# Substitutions in a minibinder for a bacterial DNA methyltransferase

A methionine, long, flexible and nonpolar, lies on a helix within the binding site studied here. It belongs to the target, a bacterial methylated-DNA--[protein]-cysteine S-methyltransferase, which was paired with a 68-residue minibinder. Every interface was generated by a model and every binding effect predicted from it, so nothing here was measured.

Target sequence: MNFKEKVIKIVKAIPKGKVLSYGQVASLAGFPRGARHVGGVLMTESEKFKLPWHRVINAQGGLSTYRLGFASLQKRKLQKEGLKFNQKEKIKLKEYTWEPSASFLTKIGFSDEEALKELERQNT

Starting binder: MEIDFSKLTDSERFAFDMLQASEHLGELDGEEPMSKEERRKFLRRIKKKFEKEGDTIMVKLIEILLKQ

Structure prediction before any mutation:
């Protein structure tokens, strides 16, 4: 399974009411410094695969696309799912970040050792 | 002919917004912003993908960005 296929699987699996950052998706897909490539996959594949692109945010808990005058679309979709934005238009990542199960990690190609390391990382 | 932005799907609006801010995509990696030439190369790569999908609206929008 290639990087694009992993990104699609990961993003499609983000539960309603949860988020990941672009960097977190990239790391889970096996390319930790590939956040811009995650952005590229979401741009081109979201319509076809009906991806919940609104659940992918920047590393500061904010909307990466809000600068362009329709940032309210992503915010509104997340608010409908129960996320709360603070006065700086940020969410609390520790409250809303999805923590994939070991079963899911194995499904996207993690070895048992890799999955354990990822679960330990989620708890730090 | 002018492009009617109100006709874009939610996903297309998202994609266009990210493309307009594409110089900042490197910041997602903790990298420097893309140079003008790197951004243009990225835009051409994404344009090619939309051409293959037959999404003529997104292709035209990207062509506008490439003129800026």
């Amino acid at each position: 399974m290639n990087f694009k296929e992993k990104v699609i699987k990961i993003v499609k699996a983000i539960p309603k009411g949860k988020v990941l950052s672009y960097g977190q998706v990239a790391s889970l897909a096996g390319f930790p410094r590939g956040a811009r490539h995650v952005g590229g996959v979401l741009m081109t594949e979201s319509e076809k695969f009906k991806l919940p692109w609104h659940r992918v945010i920047n590393a500061q808990g904010g909307l990466s696309t809000y600068r362009l005058g329709f940032a309210s679309l992503q915010k509104r979709k997340l608010q409908k799912e129960g996320l709360k934005f603070n006065q700086k238009e940020k969410i609390k990542l520790k409250e809303y970040t999805w923590e994939p199960s070991a079963s899911f990690l194995t499904k996207i190609g993690f070895s048992d050792e890799e999955a354990l390391k990822e679960l330990e990382r989620q708890n730090t | 002919m002018e492009i009617d932005f109100s006709k874009l799907t939610d996903s297309e609006r998202f994609a266009f917004d990210m493309l307009q801010a594409s110089e900042h995509l490197g910041e997602l990696d903790g990298e420097e912003p893309m140079s003008k030439e790197e951004r243009r190369k990225f835009l051409r790569r994404i344009k090619k993908k939309f051409e293959k999908e037959g999404d003529t609206i997104m292709v035209k929008l990207i062509e506008i960005l490439l003129k800026q």

In the starting model, the binder's first and second helices both reached that methionine, the target's Met43, while the loop between them lay near the target's Arg36 and Asn58. Each step altered the best design so far and was compared with it.

1. A21V enlarged the binder's Ala21, a first-helix residue with no steady target contact. The ranking hardly moved, and the starting design was kept. Val21 reached the target's Leu68, but the binder's Gln20 lost that same partner and its Met18 left the target's Gly39, so gains and losses may have cancelled.

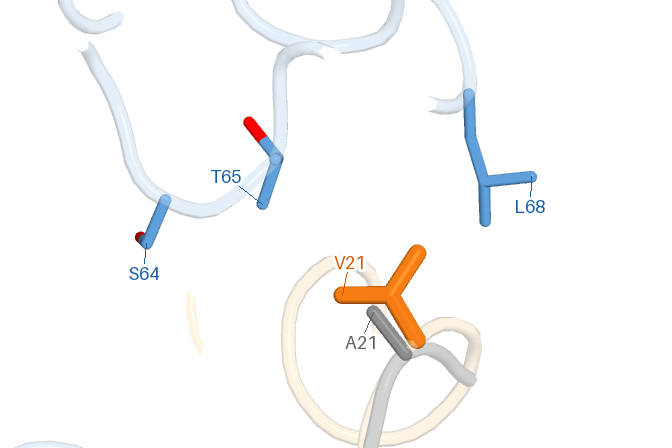
A21V near the target's Ser64, Thr65 and Leu68, with the old side chain in gray, the new one in orange and target residues in blue. These views use one predicted model apiece and draw its polar contacts as dashes; the text goes by what most predictions agree on, which may be fewer bonds.

2. L19R replaced the binder's first-helix Leu19, which rested on the target's Met43, while E53D shortened its second-helix Glu53, which had no stable partner. The pair ranked lower and was dropped. No reliable pose emerged. A charged arginine may suit the methionine surface poorly, though the two substitutions were not separated.

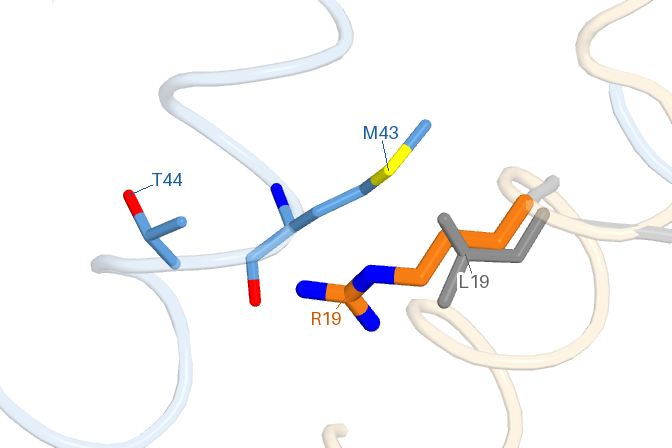
L19R with the target's Met43 and Thr44.

3. M18Q and E23K both altered the binder's first helix, where Met18 lay against the target's Tyr22, Gly39 and Met43, and Glu23 made no lasting contact. The calculation disfavored the variant, which was discarded. Its placement was uncertain, but a polar amide would plausibly be a poor replacement in that largely nonpolar patch.

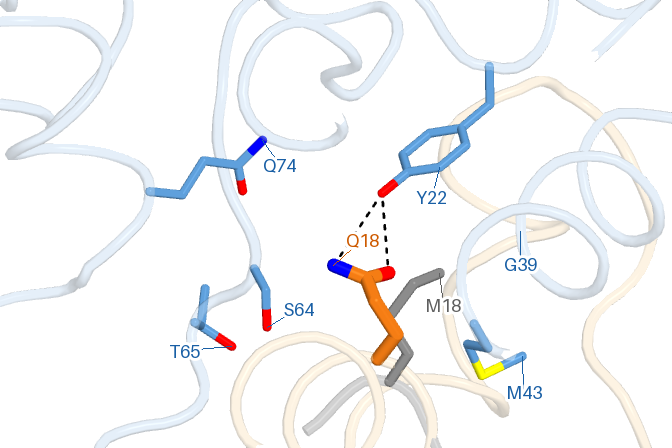
M18Q among the target's Tyr22, Gly39, Met43, Ser64, Thr65 and Gln74.

4. M18I changed the same binder methionine, and F50N replaced the second-helix Phe50, which leaned on the target's Thr44. This variant underperformed in silico and was set aside, with no dependable pose. Isoleucine is nonpolar but shorter and branched, so position 18 may need methionine's reach. Losing the ring at position 50 could equally be responsible.

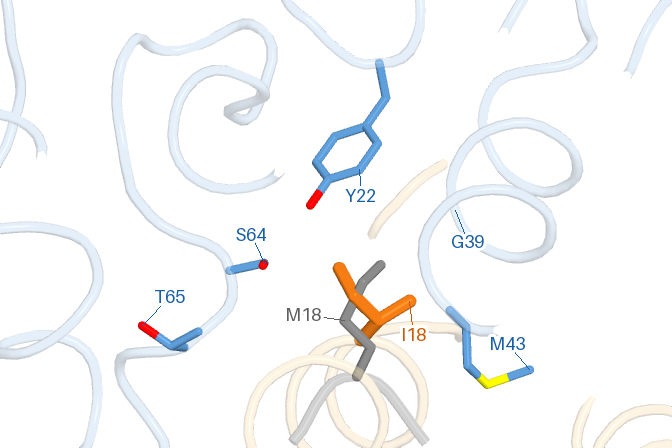
M18I beside the target's Tyr22, Gly39, Met43, Ser64 and Thr65.

5. F14Q and F42R removed two binder rings: Phe14, in the first helix, had touched the target's Leu42 and Trp53, and Phe42, in the second, its Met43. The pair was predicted to destabilize the complex and was not kept. The model could not settle on a pose, perhaps because polar groups now faced hydrophobic surfaces at both positions.

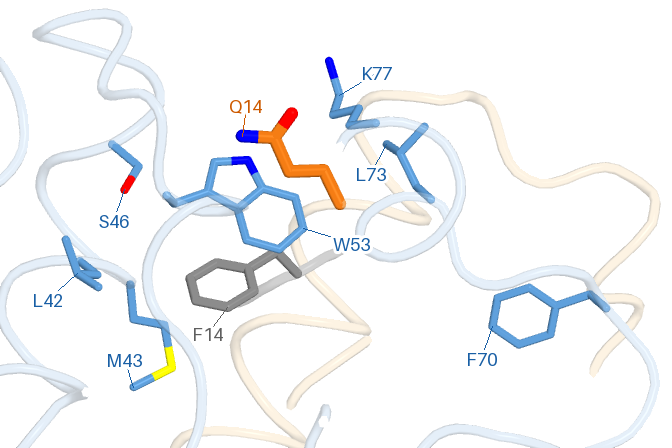
F14Q with the target's Leu42, Met43, Ser46, Trp53, Phe70, Leu73 and Lys77.

6. F14I put an aliphatic side chain in place of the same Phe14, and D29E lengthened the binder's loop residue Asp29, which touched the target's Ala35. The variant ranked lower, leaving the starting design in place. Its pose was also unreliable. Both Phe14 replacements are consistent with a need for a broad aromatic ring, although neither was tested alone.

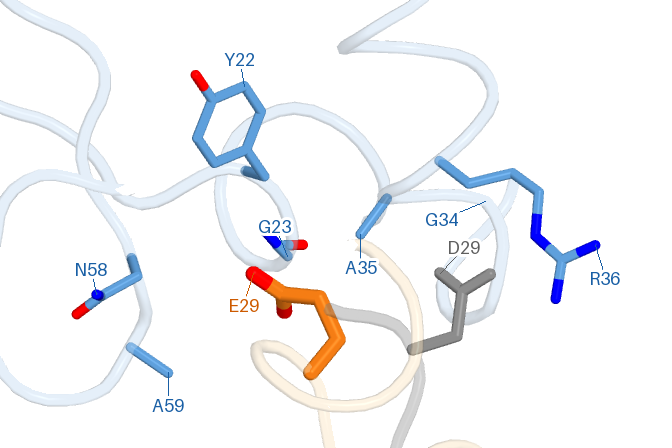
D29E, with the variant laid onto the earlier design's pose, near the target's Tyr22, Gly23, Gly34, Ala35, Arg36, Asn58 and Ala59.

7. E27V changed the binder's loop residue Glu27, which had no regular target partner. It ranked higher and became the best design so far. Val27 only grazed the target's Arg36, but the binder's Leu25 now packed against that arginine and hydrogen-bonded to it through the backbone. The binder's Ala21 also reached the target's Arg67. The benefit was probably indirect, arising from a better-seated loop.

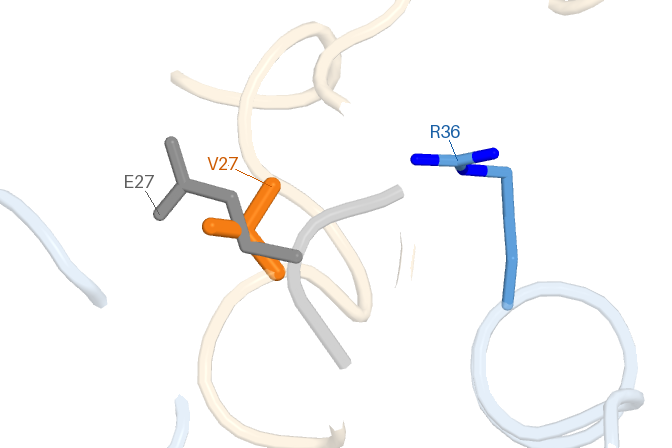
E27V next to the target's Arg36.

8. L28I moved the side-chain branch of the binder's loop residue Leu28, which sat on the target's Asn58. It underperformed in silico and was abandoned. Ile28 kept Asn58, reached the target's Tyr22 and Ser64, and formed a backbone hydrogen bond with its Ala59. However, the binder's Leu25 lost its hydrogen bond to the target's Arg36 and its contact with Gly39, and Ala21 left the target's Arg67. Branching next to the backbone may have improved the local fit at the expense of the rest of the loop.

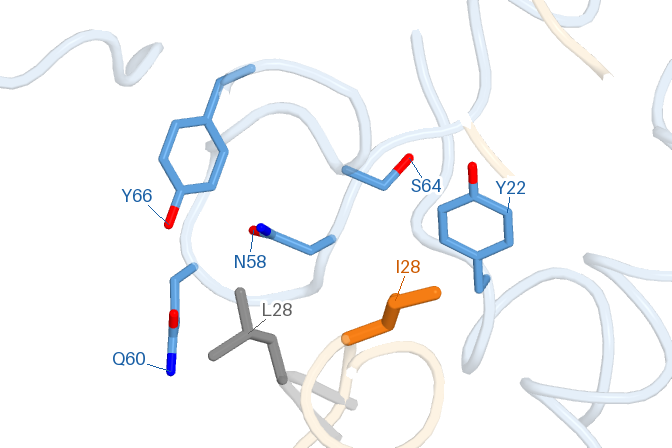
L28I with the target's Tyr22, Asn58, Gln60, Ser64 and Tyr66.

9. D10N neutralized the binder's first-helix Asp10, which touched the target's Leu73 and formed a salt bridge with its Lys77. F50D put an acid where the binder's Phe50 met the target's Thr44. The calculation strongly disfavored the pair, and it was discarded. No trustworthy pose remained. Losing the ion pair, replacing the ring with a charge, or both could explain the drop.

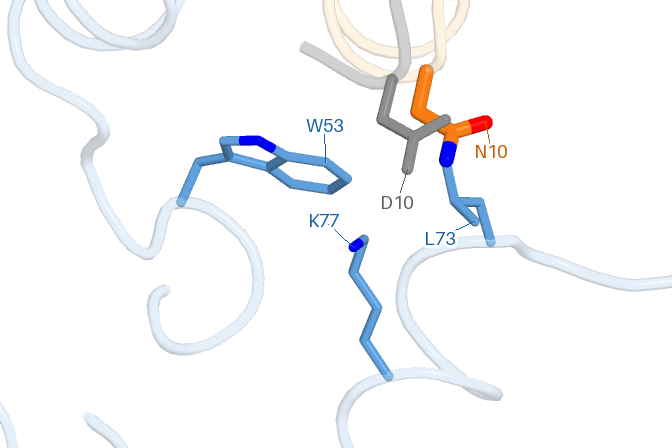
D10N, with the variant laid onto the earlier design's pose, near the target's Trp53, Leu73 and Lys77.

10. L19A trimmed the binder's Leu19, which lay on the target's Met43, and E53H replaced its Glu53, by now close to the like-charged target Glu45. The pair was predicted to stabilize the complex and was carried forward. Ala19 barely reached Met43, whereas His53 hydrogen-bonded to the target's Glu45 and Thr44 backbone and packed against its Lys48. Trading repulsion for hydrogen bonds is the likeliest explanation, and would fit step 2, where aspartate kept the charge. Neither substitution was isolated, however.

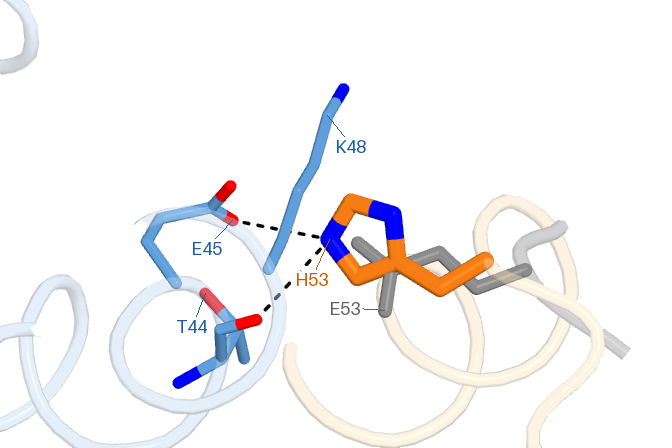
E53H with the target's Thr44, Glu45 and Lys48.

11. E12Q removed the charge from the binder's Glu12, a first-helix residue without a steady partner. The ranking was essentially unchanged, so the step 10 design stayed. Gln12 found no partner either. The binder's Phe5 and Met18 lost contact with the target's Phe70 and Ser64, respectively, apparently at little cost.

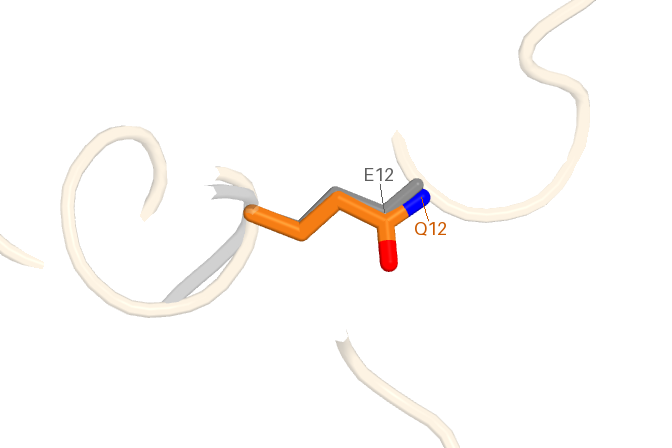
E12Q, with no target residue close enough to be drawn.

12. A21G removed the methyl group of the binder's Ala21, then touching the target's Tyr66, and L28E made an acid of its Leu28, which contacted the target's Asn58 and Gln60. This variant outperformed the best design so far in silico and replaced it. Gly21 had no steady contact, Glu28 kept both partners, and the binder's Asp29 gained contact with Asn58. Glutamate may suit these polar amides while avoiding isoleucine's early branch, though the glycine could also have contributed.

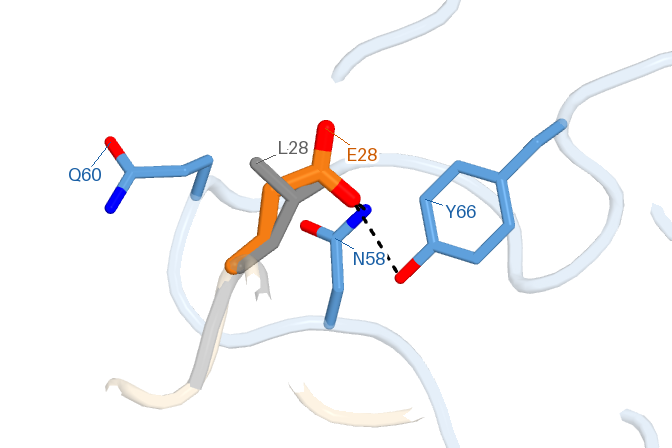
L28E beside the target's Asn58, Gln60 and Tyr66.

13. K52E reversed a charge in the binder's second helix, and D55E lengthened an acid in the following loop. Neither original residue had a steady target contact. The calculation showed no real preference, and the pair was not adopted. Glu52 remained unengaged and Glu55 only brushed the target's Thr44 and Glu47, suggesting that both positions were peripheral.

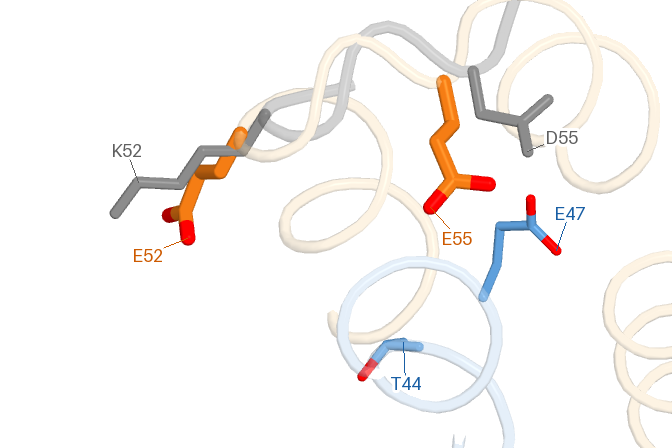
D55E and K52E with the target's Thr44 and Glu47.

14. R13S shortened the binder's first-helix Arg13, which lay against the target's Phe70, and D55E again replaced the unengaged Asp55. The variant ranked lower and was dropped. Ser13 still touched Phe70, and Glu55 again skimmed the target's Thr44 and Glu47. Since D55E had appeared in a neutral pair, suspicion falls on serine, which covers less of a ring and supports a helix less well than arginine.

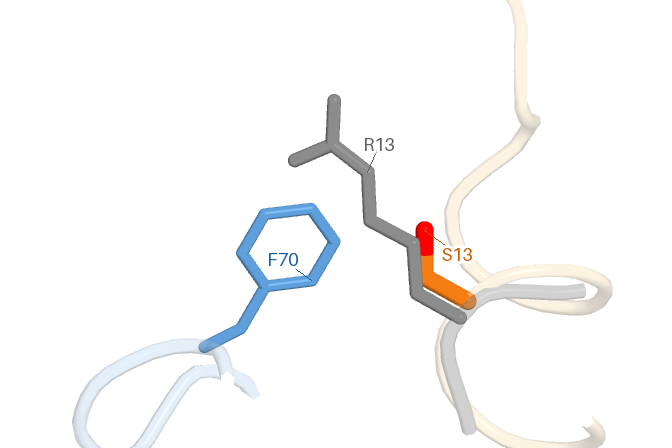
R13S against the target's Phe70.

15. R13S was next paired with L25V, at the binder loop leucine that packed on the target's Arg36 and Gly39 and made a backbone hydrogen bond to Arg36. The pair was predicted to destabilize the complex greatly and was discarded. Both new residues kept the old partners, so the contacts do not explain the drop. Its size relative to step 14 suggests that the shorter valine added a cost.

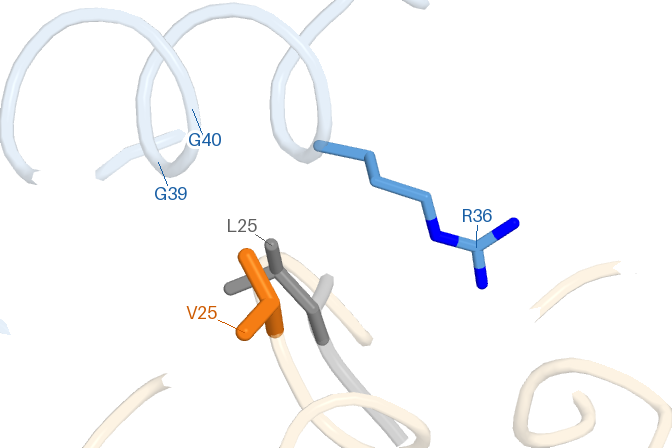
L25V with the target's Arg36, Gly39 and Gly40.

16. F5L replaced Phe5, near the binder's N-terminus and without a steady contact. K49G removed the side chain of its second-helix Lys49, which touched the target's Thr44 but lay near the like-charged target Lys4. The calculation favored the pair, and it was kept. Leu5 had no steady partner and Gly49 scarcely touched Thr44, while the binder's Phe50 gained contact with the target's Met43. Relieved repulsion and closer helix packing may have helped, though F5L cannot be ruled out.

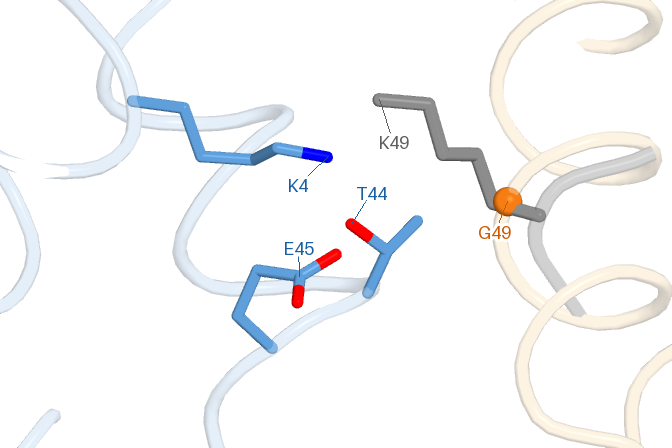
K49G near the target's Lys4, Thr44 and Glu45.

The step 16 design was the best overall, ranking far higher than the start, with a confidently predicted interface. It carried F5L, L19A, A21G, E27V, L28E, K49G and E53H.

Final binder: MEIDLSKLTDSERFAFDMAQGSEHLGVEDGEEPMSKEERRKFLRRIKKGFEKHGDTIMVKLIEILLKQ

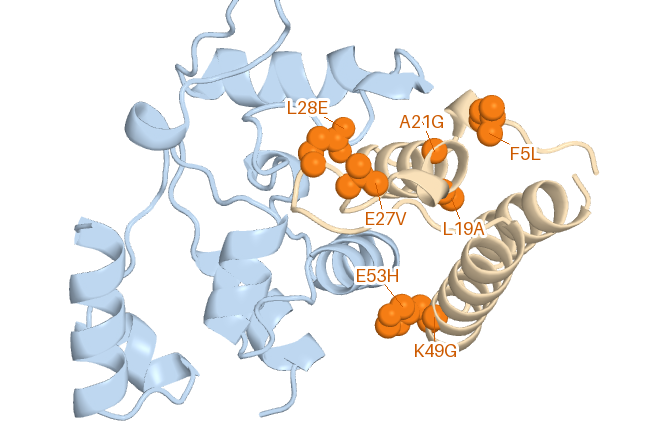
The whole final complex, with the target in pale blue, the binder in pale orange and side chains that differ from the start as orange spheres.

For this target, the predictions favor a hydrophobic core: binder Phe14 against the target's Leu42 and Trp53, and binder Met18, Phe42, Ile46 and Phe50 around its Met43. At the edges, they favor an acid at binder position 10 for the target's Lys77, a long side chain at 13, and a hydrogen-bonding residue such as histidine at 53 for the target's Glu45. In the binder's loop, the preferred arrangement had valine at 27, Leu25 and Glu31 engaging the target's Arg36, and Glu28 hydrogen-bonded to its Tyr66. Small residues were accommodated at binder positions 19, 21 and 49.

The predictions argue against polar or shorter replacements in the core, branching next to the backbone at binder positions 25 and 28, and like charges facing the target's Glu45 or Lys4. Most of these preferences were inferred from paired substitutions or modelled contacts, and whether any of the designs really binds remains unknown.